# Side-chain changes in a minibinder against a PLAT domain-containing protein

The target, from a PLAT domain-containing protein of Gammaproteobacteria: MQFTHSHYIGTGVNHDNEQFEGKLTISNLSSTGTQSMHYICQRISDGEKVHEELALLTTNENGDKTLHLHMEELPSITIHTLATHDDALWTYSYTGTGQLEGFNSELVFEWNERKVKYLHRWAVNDEVSDKSWCLLEPVNVPDTDVSLSLTLSNNQ

The starting minibinder, 85 residues long: EKSLYAKKTSSGNYIFLAIDEDGNEYAMFLAKEDEYYYAVQLSDIKTQEVYSFSVEVELDDLDDEELMESLLEIFEKMKKLVEER

Computed backbone of the complex, before any changes:
Amino acid sequence: MQFTHSHYIGTGVNHDNEQFEGKLTISNLSSTGTQSMHYICQRISDGEKVHEELALLTTNENGDKTLHLHMEELPSITIHTLATHDDALWTYSYTGTGQLEGFNSELVFEWNERKVKYLHRWAVNDEVSDKSWCLLEPVNVPDTDVSLSLTLSNNQ
Amino acid sequence: EKSLYAKKTSSGNYIFLAIDEDGNEYAMFLAKEDEYYYAVQLSDIKTQEVYSFSVEVELDDLDDEELMESLLEIFEKMKKLVEER
């Protein structure tokens, strides 16, 4: 259960009922299956960026699938763990501690063939509920992206 | 064999992944606080331990290779500090 394409674009709605265009970029980083995810949302009405996140999709020492997430809206990274999944649905869950006490978050990927619905569900000291979603479709030619990769090897 | 990956957000933050020759994976997130200051979080992906630091560094005018070298230098300093604990 992996992203089949490197680039996705689509439209969605945030918790303020504003329409946005989402762009999701996936990079395969290692032979161990670690991937990066970059997700940018621009409000359709004025083109302003309203959300951006960077994540690493990886596996911990216990074999759990994890998502190490940086969101602009949060003061620290969060580590979501794959709580439930099947062929059509991945749910990554995070329960906040310390500075994020009372914050609970679910990142939901709902698959339909090659398309994916990316749903953010969260709450602060309340029941987790749907906040925003984006229906993403694969594309073959991405817009300009700012990323760097380098592989260093011992060639001797 | 060492693998390095870095990506910059439109807000000037960075994600950095390092995979060392032993297969240990580390993530480093840099959140810009000021022109020359970043809040840095280093994550050991296997253990999920996260360490926080503040670093004074200039990253804005670097080309890709200079940027990667700077991010690697920051990573190595942070990893050393974690190991000395």
């Amino acid at each position: 259960m992996q992203f089949t394409h490197s680039h996705y674009i689509g439209t969605g709605v945030n918790h303020d009922n504003e329409q946005f265009e989402g762009k999701l970029t996936i990079s395969n980083l290692s032979s161990t299956g670690t991937q990066s995810m970059h997700y940018i949302c621009q409000r359709i009405s004025d083109g302003e960026k309203v959300h951006e996140e960077l994540a690493l999709l990886t596996t911990n020492e216990n074999g759990d699938k994890t998502l190490h997430l940086h969101m602009e809206e949060l003061p620290s990274i969060t580590i979501h763990t794959l709580a439930t999944h099947d062929d059509a649905l991945w749910t990554y869950s995070y329960t906040g501690t310390g500075q994020l006490e009372g914050f609970n978050s679910e990142l939901v990927f709902e698959w339909n063939e090659r398309k994916v619905k990316y749903l953010h569900r969260w709450a602060v000291n309340d029941e987790v509920s749907d906040k925003s979603w984006c229906l993403l479709e694969p594309v073959n030619v991405p817009d300009t992206d700012v990323s760097l990769s380098l592989t260093l090897s011992n060639n001797q | 064999e060492k693998s390095l990956y870095a990506k910059k957000t439109s807000s000037g933050n960075y994600i950095f992944l390092a995979i060392d020759e032993d297969g240990n994976e580390y993530a480093m997130f840099l959140a810009k606080e000021d022109e020359y200051y970043y809040a840095v979080q280093l994550s050991d992906i296997k253990t999920q331990e996260v360490y926080s630091f503040s670093v004074e560094v200039e990253l804005d005018d670097l080309d890709d290779e200079e940027l990667m070298e700077s991010l690697l230098e920051i990573f190595e300093k942070m990893k050393k500090l974690v190991e000395e604990r």

In the starting model, the binder's first strand paired with target L148, L150 and L152. Its sheet covered a target surface where nonpolar L54, L56 and I77 lay among polar residues such as H68 and H70. All structures and binding effects described here were computed, not measured. Each round altered the template, the best design up to that point.

## Round 1: A6E

The A6E variant was predicted to bind about as well as the template. Binder position 6 kept its backbone hydrogen bond to target L148, and glutamate added packing there, although some hydrogen bonds elsewhere disappeared. The change was not kept.

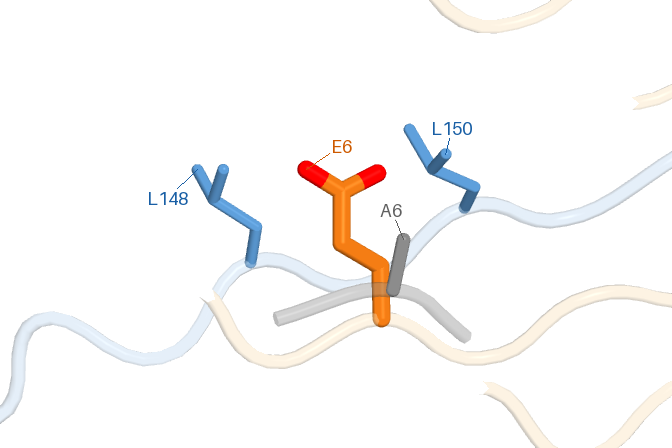
A6E beside target L148 and L150, with the old side chain gray, the new one orange and target residues blue. These views use one predicted model apiece and draw its polar contacts as dashes; a bond that most other predictions lack is treated as absent in the text.

## Round 2: E25K

E25K gave a far looser predicted binder and was discarded. In the binder's third strand, E25 had hydrogen-bonded to target T32, T34 and T58. Lysine's side chain cannot accept such bonds, which may explain why no reliable binding arrangement emerged.

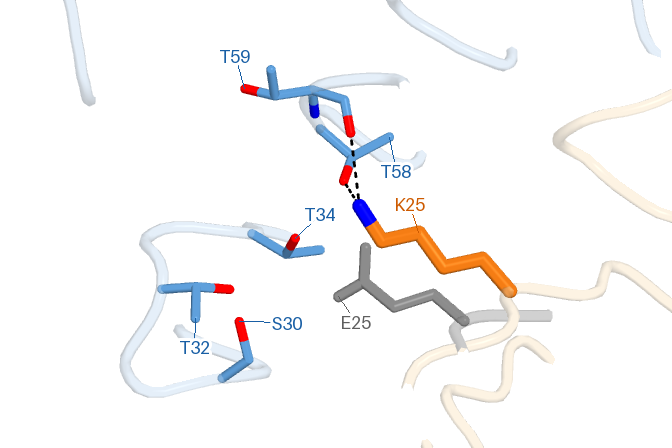
E25K with target T32, T34 and T58.

## Round 3: E1Q+E25I+D64N

This combination was classed as strongly reducing predicted affinity and was dropped. Binder E1 had rested against target S153 and D64 against target L148, but the variant's placement was uncertain. Losing E25's hydrogen bonds was again a plausible cause, though the other changes could have contributed.

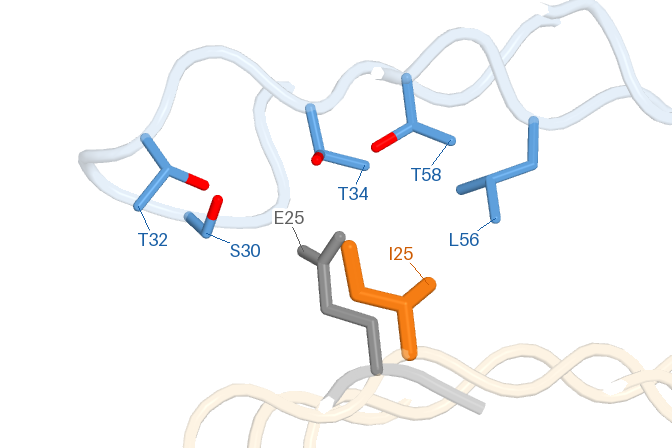
E25I near target T32, T34 and T58.

## Round 4: E1L+K2Y+V50Y

This variant was modelled as roughly the equal of the template, which stayed. Binder L1 still touched target S153, and Y2 preserved the backbone bond to target L152. Binder Y50 lost valine's packing against target I77, only grazing S76 and I79 nearby.

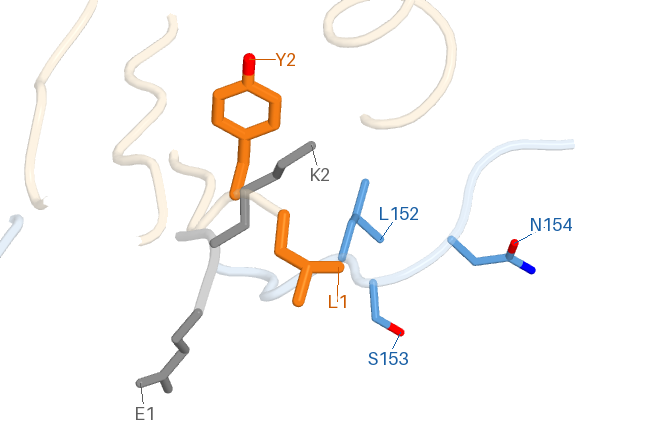
E1L+K2Y near target L152, S153 and N154, with the old binder laid onto the new pose.

## Round 5: I45S+K46Y+L67I

These changes left predicted binding about as tight as before and were not adopted. Binder S45 and I67 gave up packing against target T58 and L148, respectively, while Y46 still engaged target E61. New hydrogen bonds from the binder's N-terminus may have compensated.

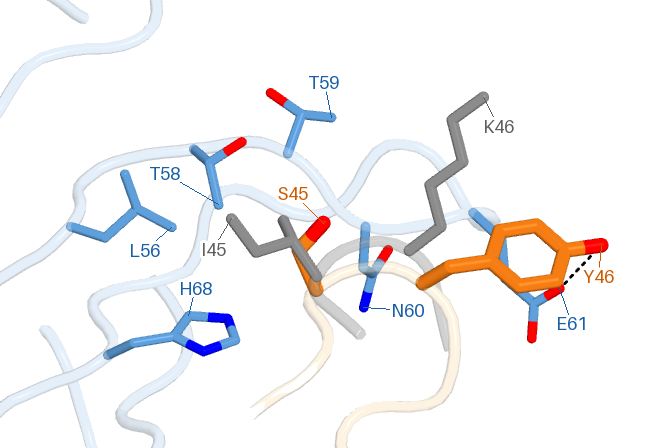
I45S+K46Y beside target T58, N60 and E61.

## Round 6: K46E

K46E was computed to reduce affinity and was rejected. Binder K46, in a loop, had lain against target E61 and shared a backbone hydrogen bond with it. The variant could not be placed reliably, perhaps because the two glutamates repelled each other.

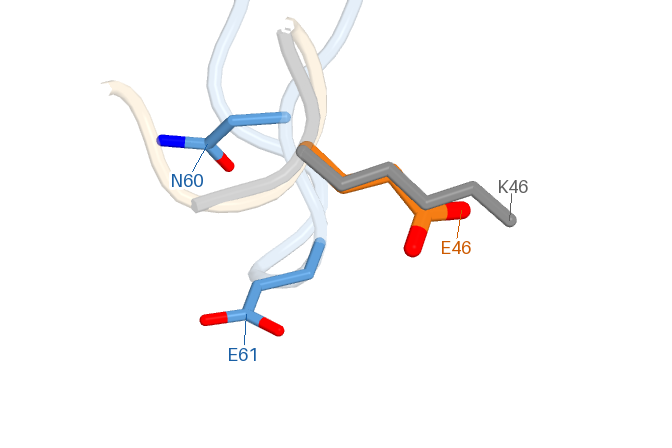
K46E with target N60 and E61.

## Round 7: K8L

The K8L variant was expected to bind about as well as the template and was set aside. Binder K8 had only brushed target H38 and V146, and leucine found no lasting partner, so little seemed to depend on this side chain.

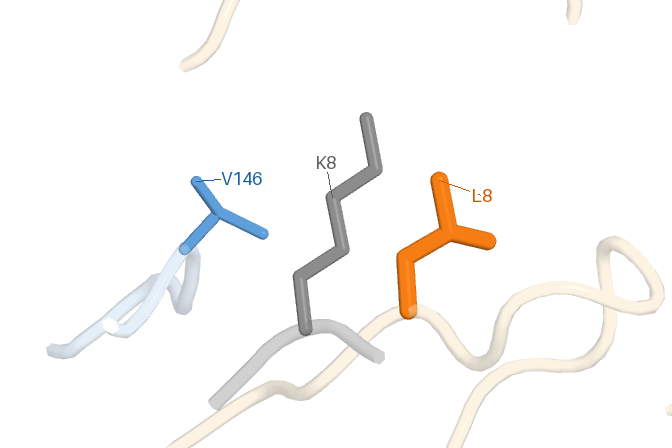
K8L near target V146.

## Round 8: K7Q+S10K+Q48D

The resulting binder was predicted to be about as tight as the template, which remained. Binder Q7 lost lysine's hydrogen bond to target H38, and K10 traded side-chain bonds to target K49 and E52 for packing against target I40. Binder D48 added a bond to target H68, possibly offsetting the losses.

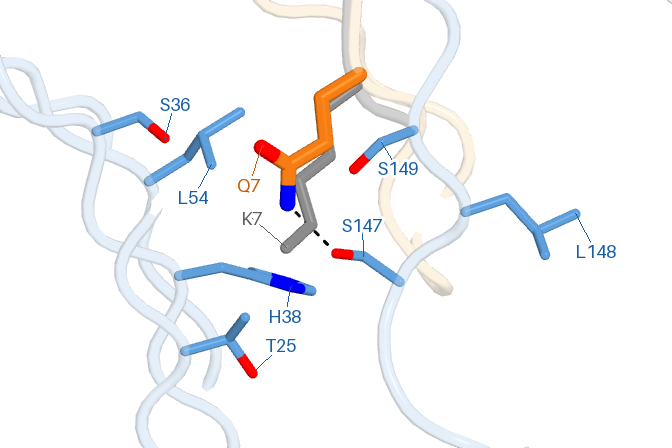
K7Q among target H38, L54 and S147.

## Round 9: K2R+Y5R+V50N

This set sharply reduced computed affinity and was discarded. Binder Y5 had packed against target L29, S36 and S149, and V50 against target I77, while K2 paired with target L152. No dependable complex was obtained. Replacing packing groups with more polar ones may have hurt, but no change was tested alone.

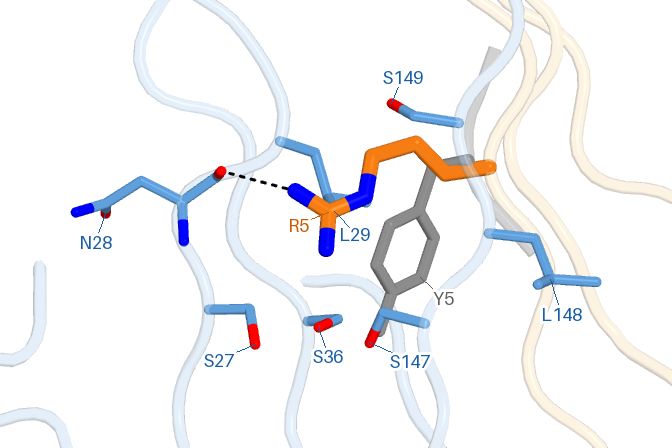
Y5R with target L29, S36 and S149.

## Round 10: L17F

The L17F variant was about as good a predicted binder as the template and was not retained. In the binder's second strand, phenylalanine kept contact with target L29 and L56 and also reached T34. The site apparently accepted extra bulk without rewarding it.

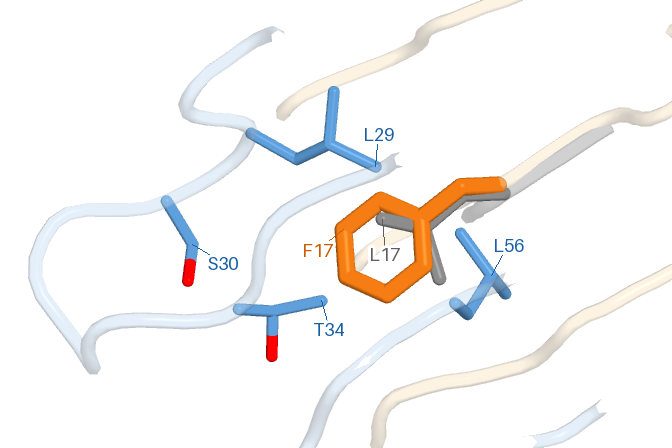
L17F beside target L29, T34 and L56.

## Round 11: Q41F

Q41F gave a far tighter predicted binder, which became the template. In the binder's fourth strand, glutamine had touched target S76 and I77 and hydrogen-bonded to the I77 backbone. Phenylalanine lost that bond but kept the packing and extended it to target H70. An aromatic ring against histidine and isoleucine probably outweighed the polar interaction. Distant contacts also shifted, with binder K7 leaving target H38 for S27.

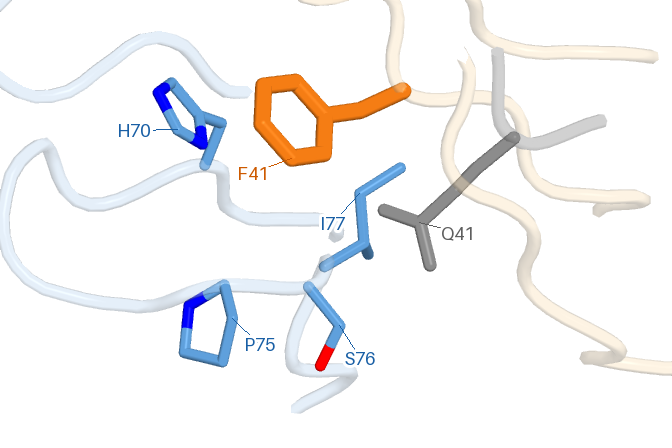
Q41F with target H70, S76 and I77.

## Round 12: E1M+A27G+S43A

This combination was classed as strongly lowering predicted affinity and was dropped. Binder M1 lost contact with target T151, G27 lacked the methyl group that had met target L56, and A43 lacked the hydroxyl that had bonded to target H68. Trimming these small sheet residues may have loosened the fit, though individual effects were unresolved.

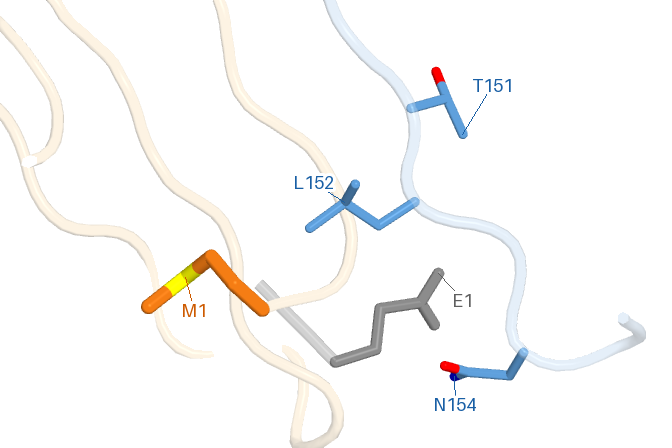
E1M near target T151, L152 and N154.

## Round 13: S11T

The S11T variant was modelled to bind much like the template, which stayed. Threonine preserved this binder loop's hydroxyl and its hydrogen bond to target E52. Added packing against target I40 and E52 brought no evident benefit.

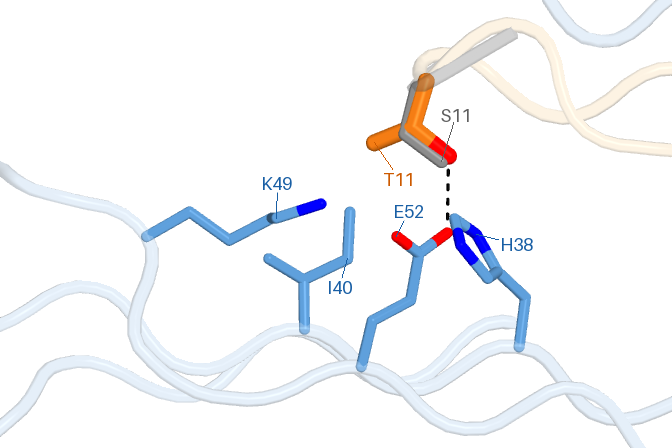
S11T beside target I40 and E52.

## Round 14: F29S+L30I+V50I

These changes produced a far looser predicted binder and were rejected. Binder F29, in the third strand, had spanned target L54, A55, L56, H68, H70 and I77, whereas serine reached only H70. Binder position 30 had little contact before or after, and I50 kept target I79 but lost I77. Removing the central ring was the likeliest cause, although it was not isolated.

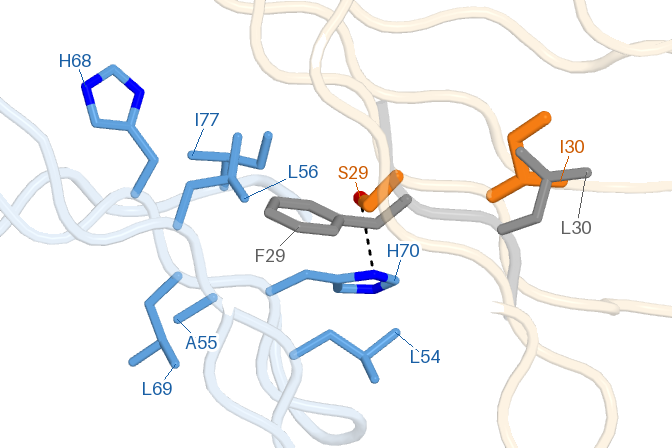
F29S+L30I with target L54, L56, H68, H70 and I77.

## Round 15: K8R

K8R was computed to be roughly neutral for affinity and was not kept. In this template, binder K8 shared a backbone hydrogen bond with target V146. Arginine retained that bond and the positive charge, adding some packing against V146.

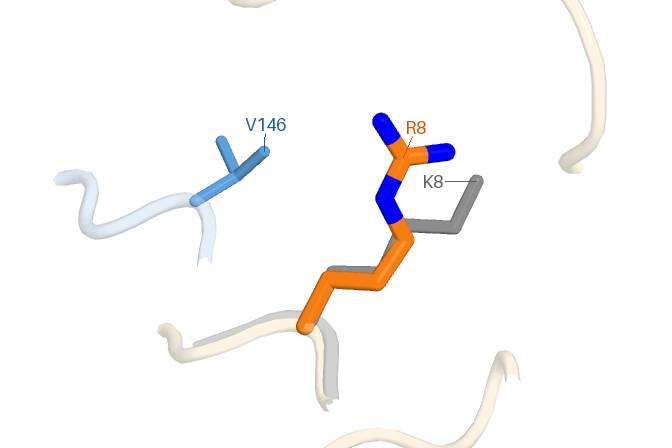
K8R beside target V146.

## Round 16: K7R+F16I+Y36D

This variant was predicted to bind better than the template and replaced it. Binder R7 kept lysine's hydrogen bond to target S27 and salt bridge to D145, and added a bond to target S147 and a bridge to D143. Binder I16 only skimmed the target, and D36 made no persistent contact. Arginine's broad guanidinium group, able to engage several partners, offered a plausible explanation, but the gain belonged to the set.

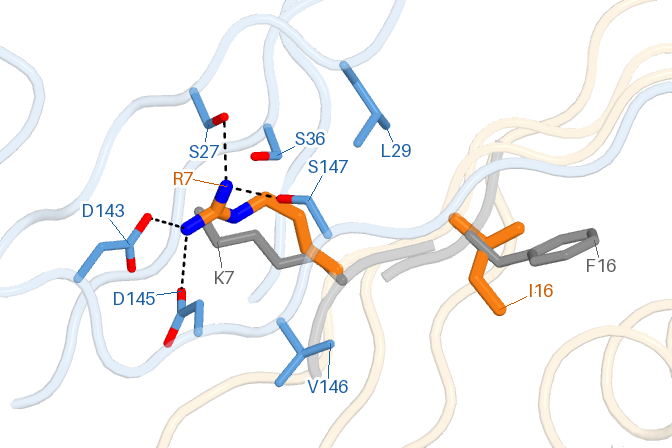
K7R+F16I with target S27, L29, D143, D145 and S147.

## Round 17: K2G

K2G left predicted binding about as tight as the template's and was not adopted. Binder G2 lost side-chain packing against target L152 but kept the backbone bond, suggesting that strand pairing mattered more here.

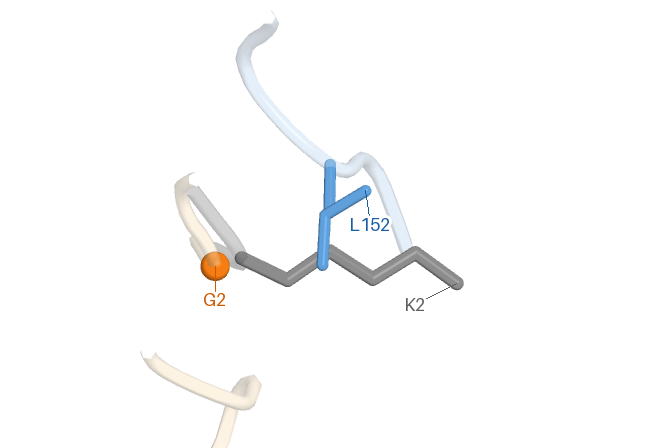
K2G beside target L152.

## The final design: K7R+F16I+Y36D+Q41F

The best design came from round 16 and was predicted to bind far better than the starting minibinder.

Its sequence: EKSLYARKTSSGNYIILAIDEDGNEYAMFLAKEDEDYYAVFLSDIKTQEVYSFSVEVELDDLDDEELMESLLEIFEKMKKLVEER

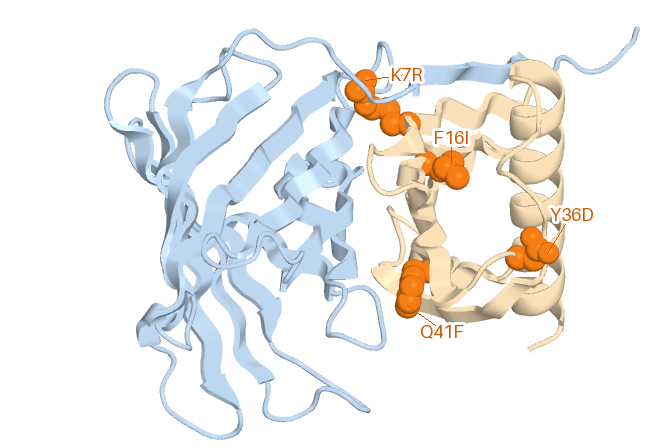
The final complex, with the target pale blue, the binder pale orange and side chains that differ from the start as orange spheres.

## What this target wanted from a binder

The predictions favored aromatic side chains at binder positions 29 and 41, covering target H70 and I77, with F29 also reaching target L54 and L56. Nonpolar binder residues I15, L17, A27 and V50 extended this packing, and the S43 hydroxyl bonded to target H68.

Binder positions 2, 4, 6 and 8 paired through their backbones with the target strand from V146 to L152, and positions 2, 6 and 8 tolerated other side chains. The favored design placed positive charges beside target acids: binder R7 near target D143 and D145, and binder K46 near target E61.

The predictions argued against glutamate at binder position 46 and, with less certainty about the individual changes, against shrinking F29, trimming A27 and S43, or making Y5 and V50 more polar. Both variants that replaced binder E25 were predicted to bind far worse, so keeping it appeared prudent, although it was no longer among the final design's contacts.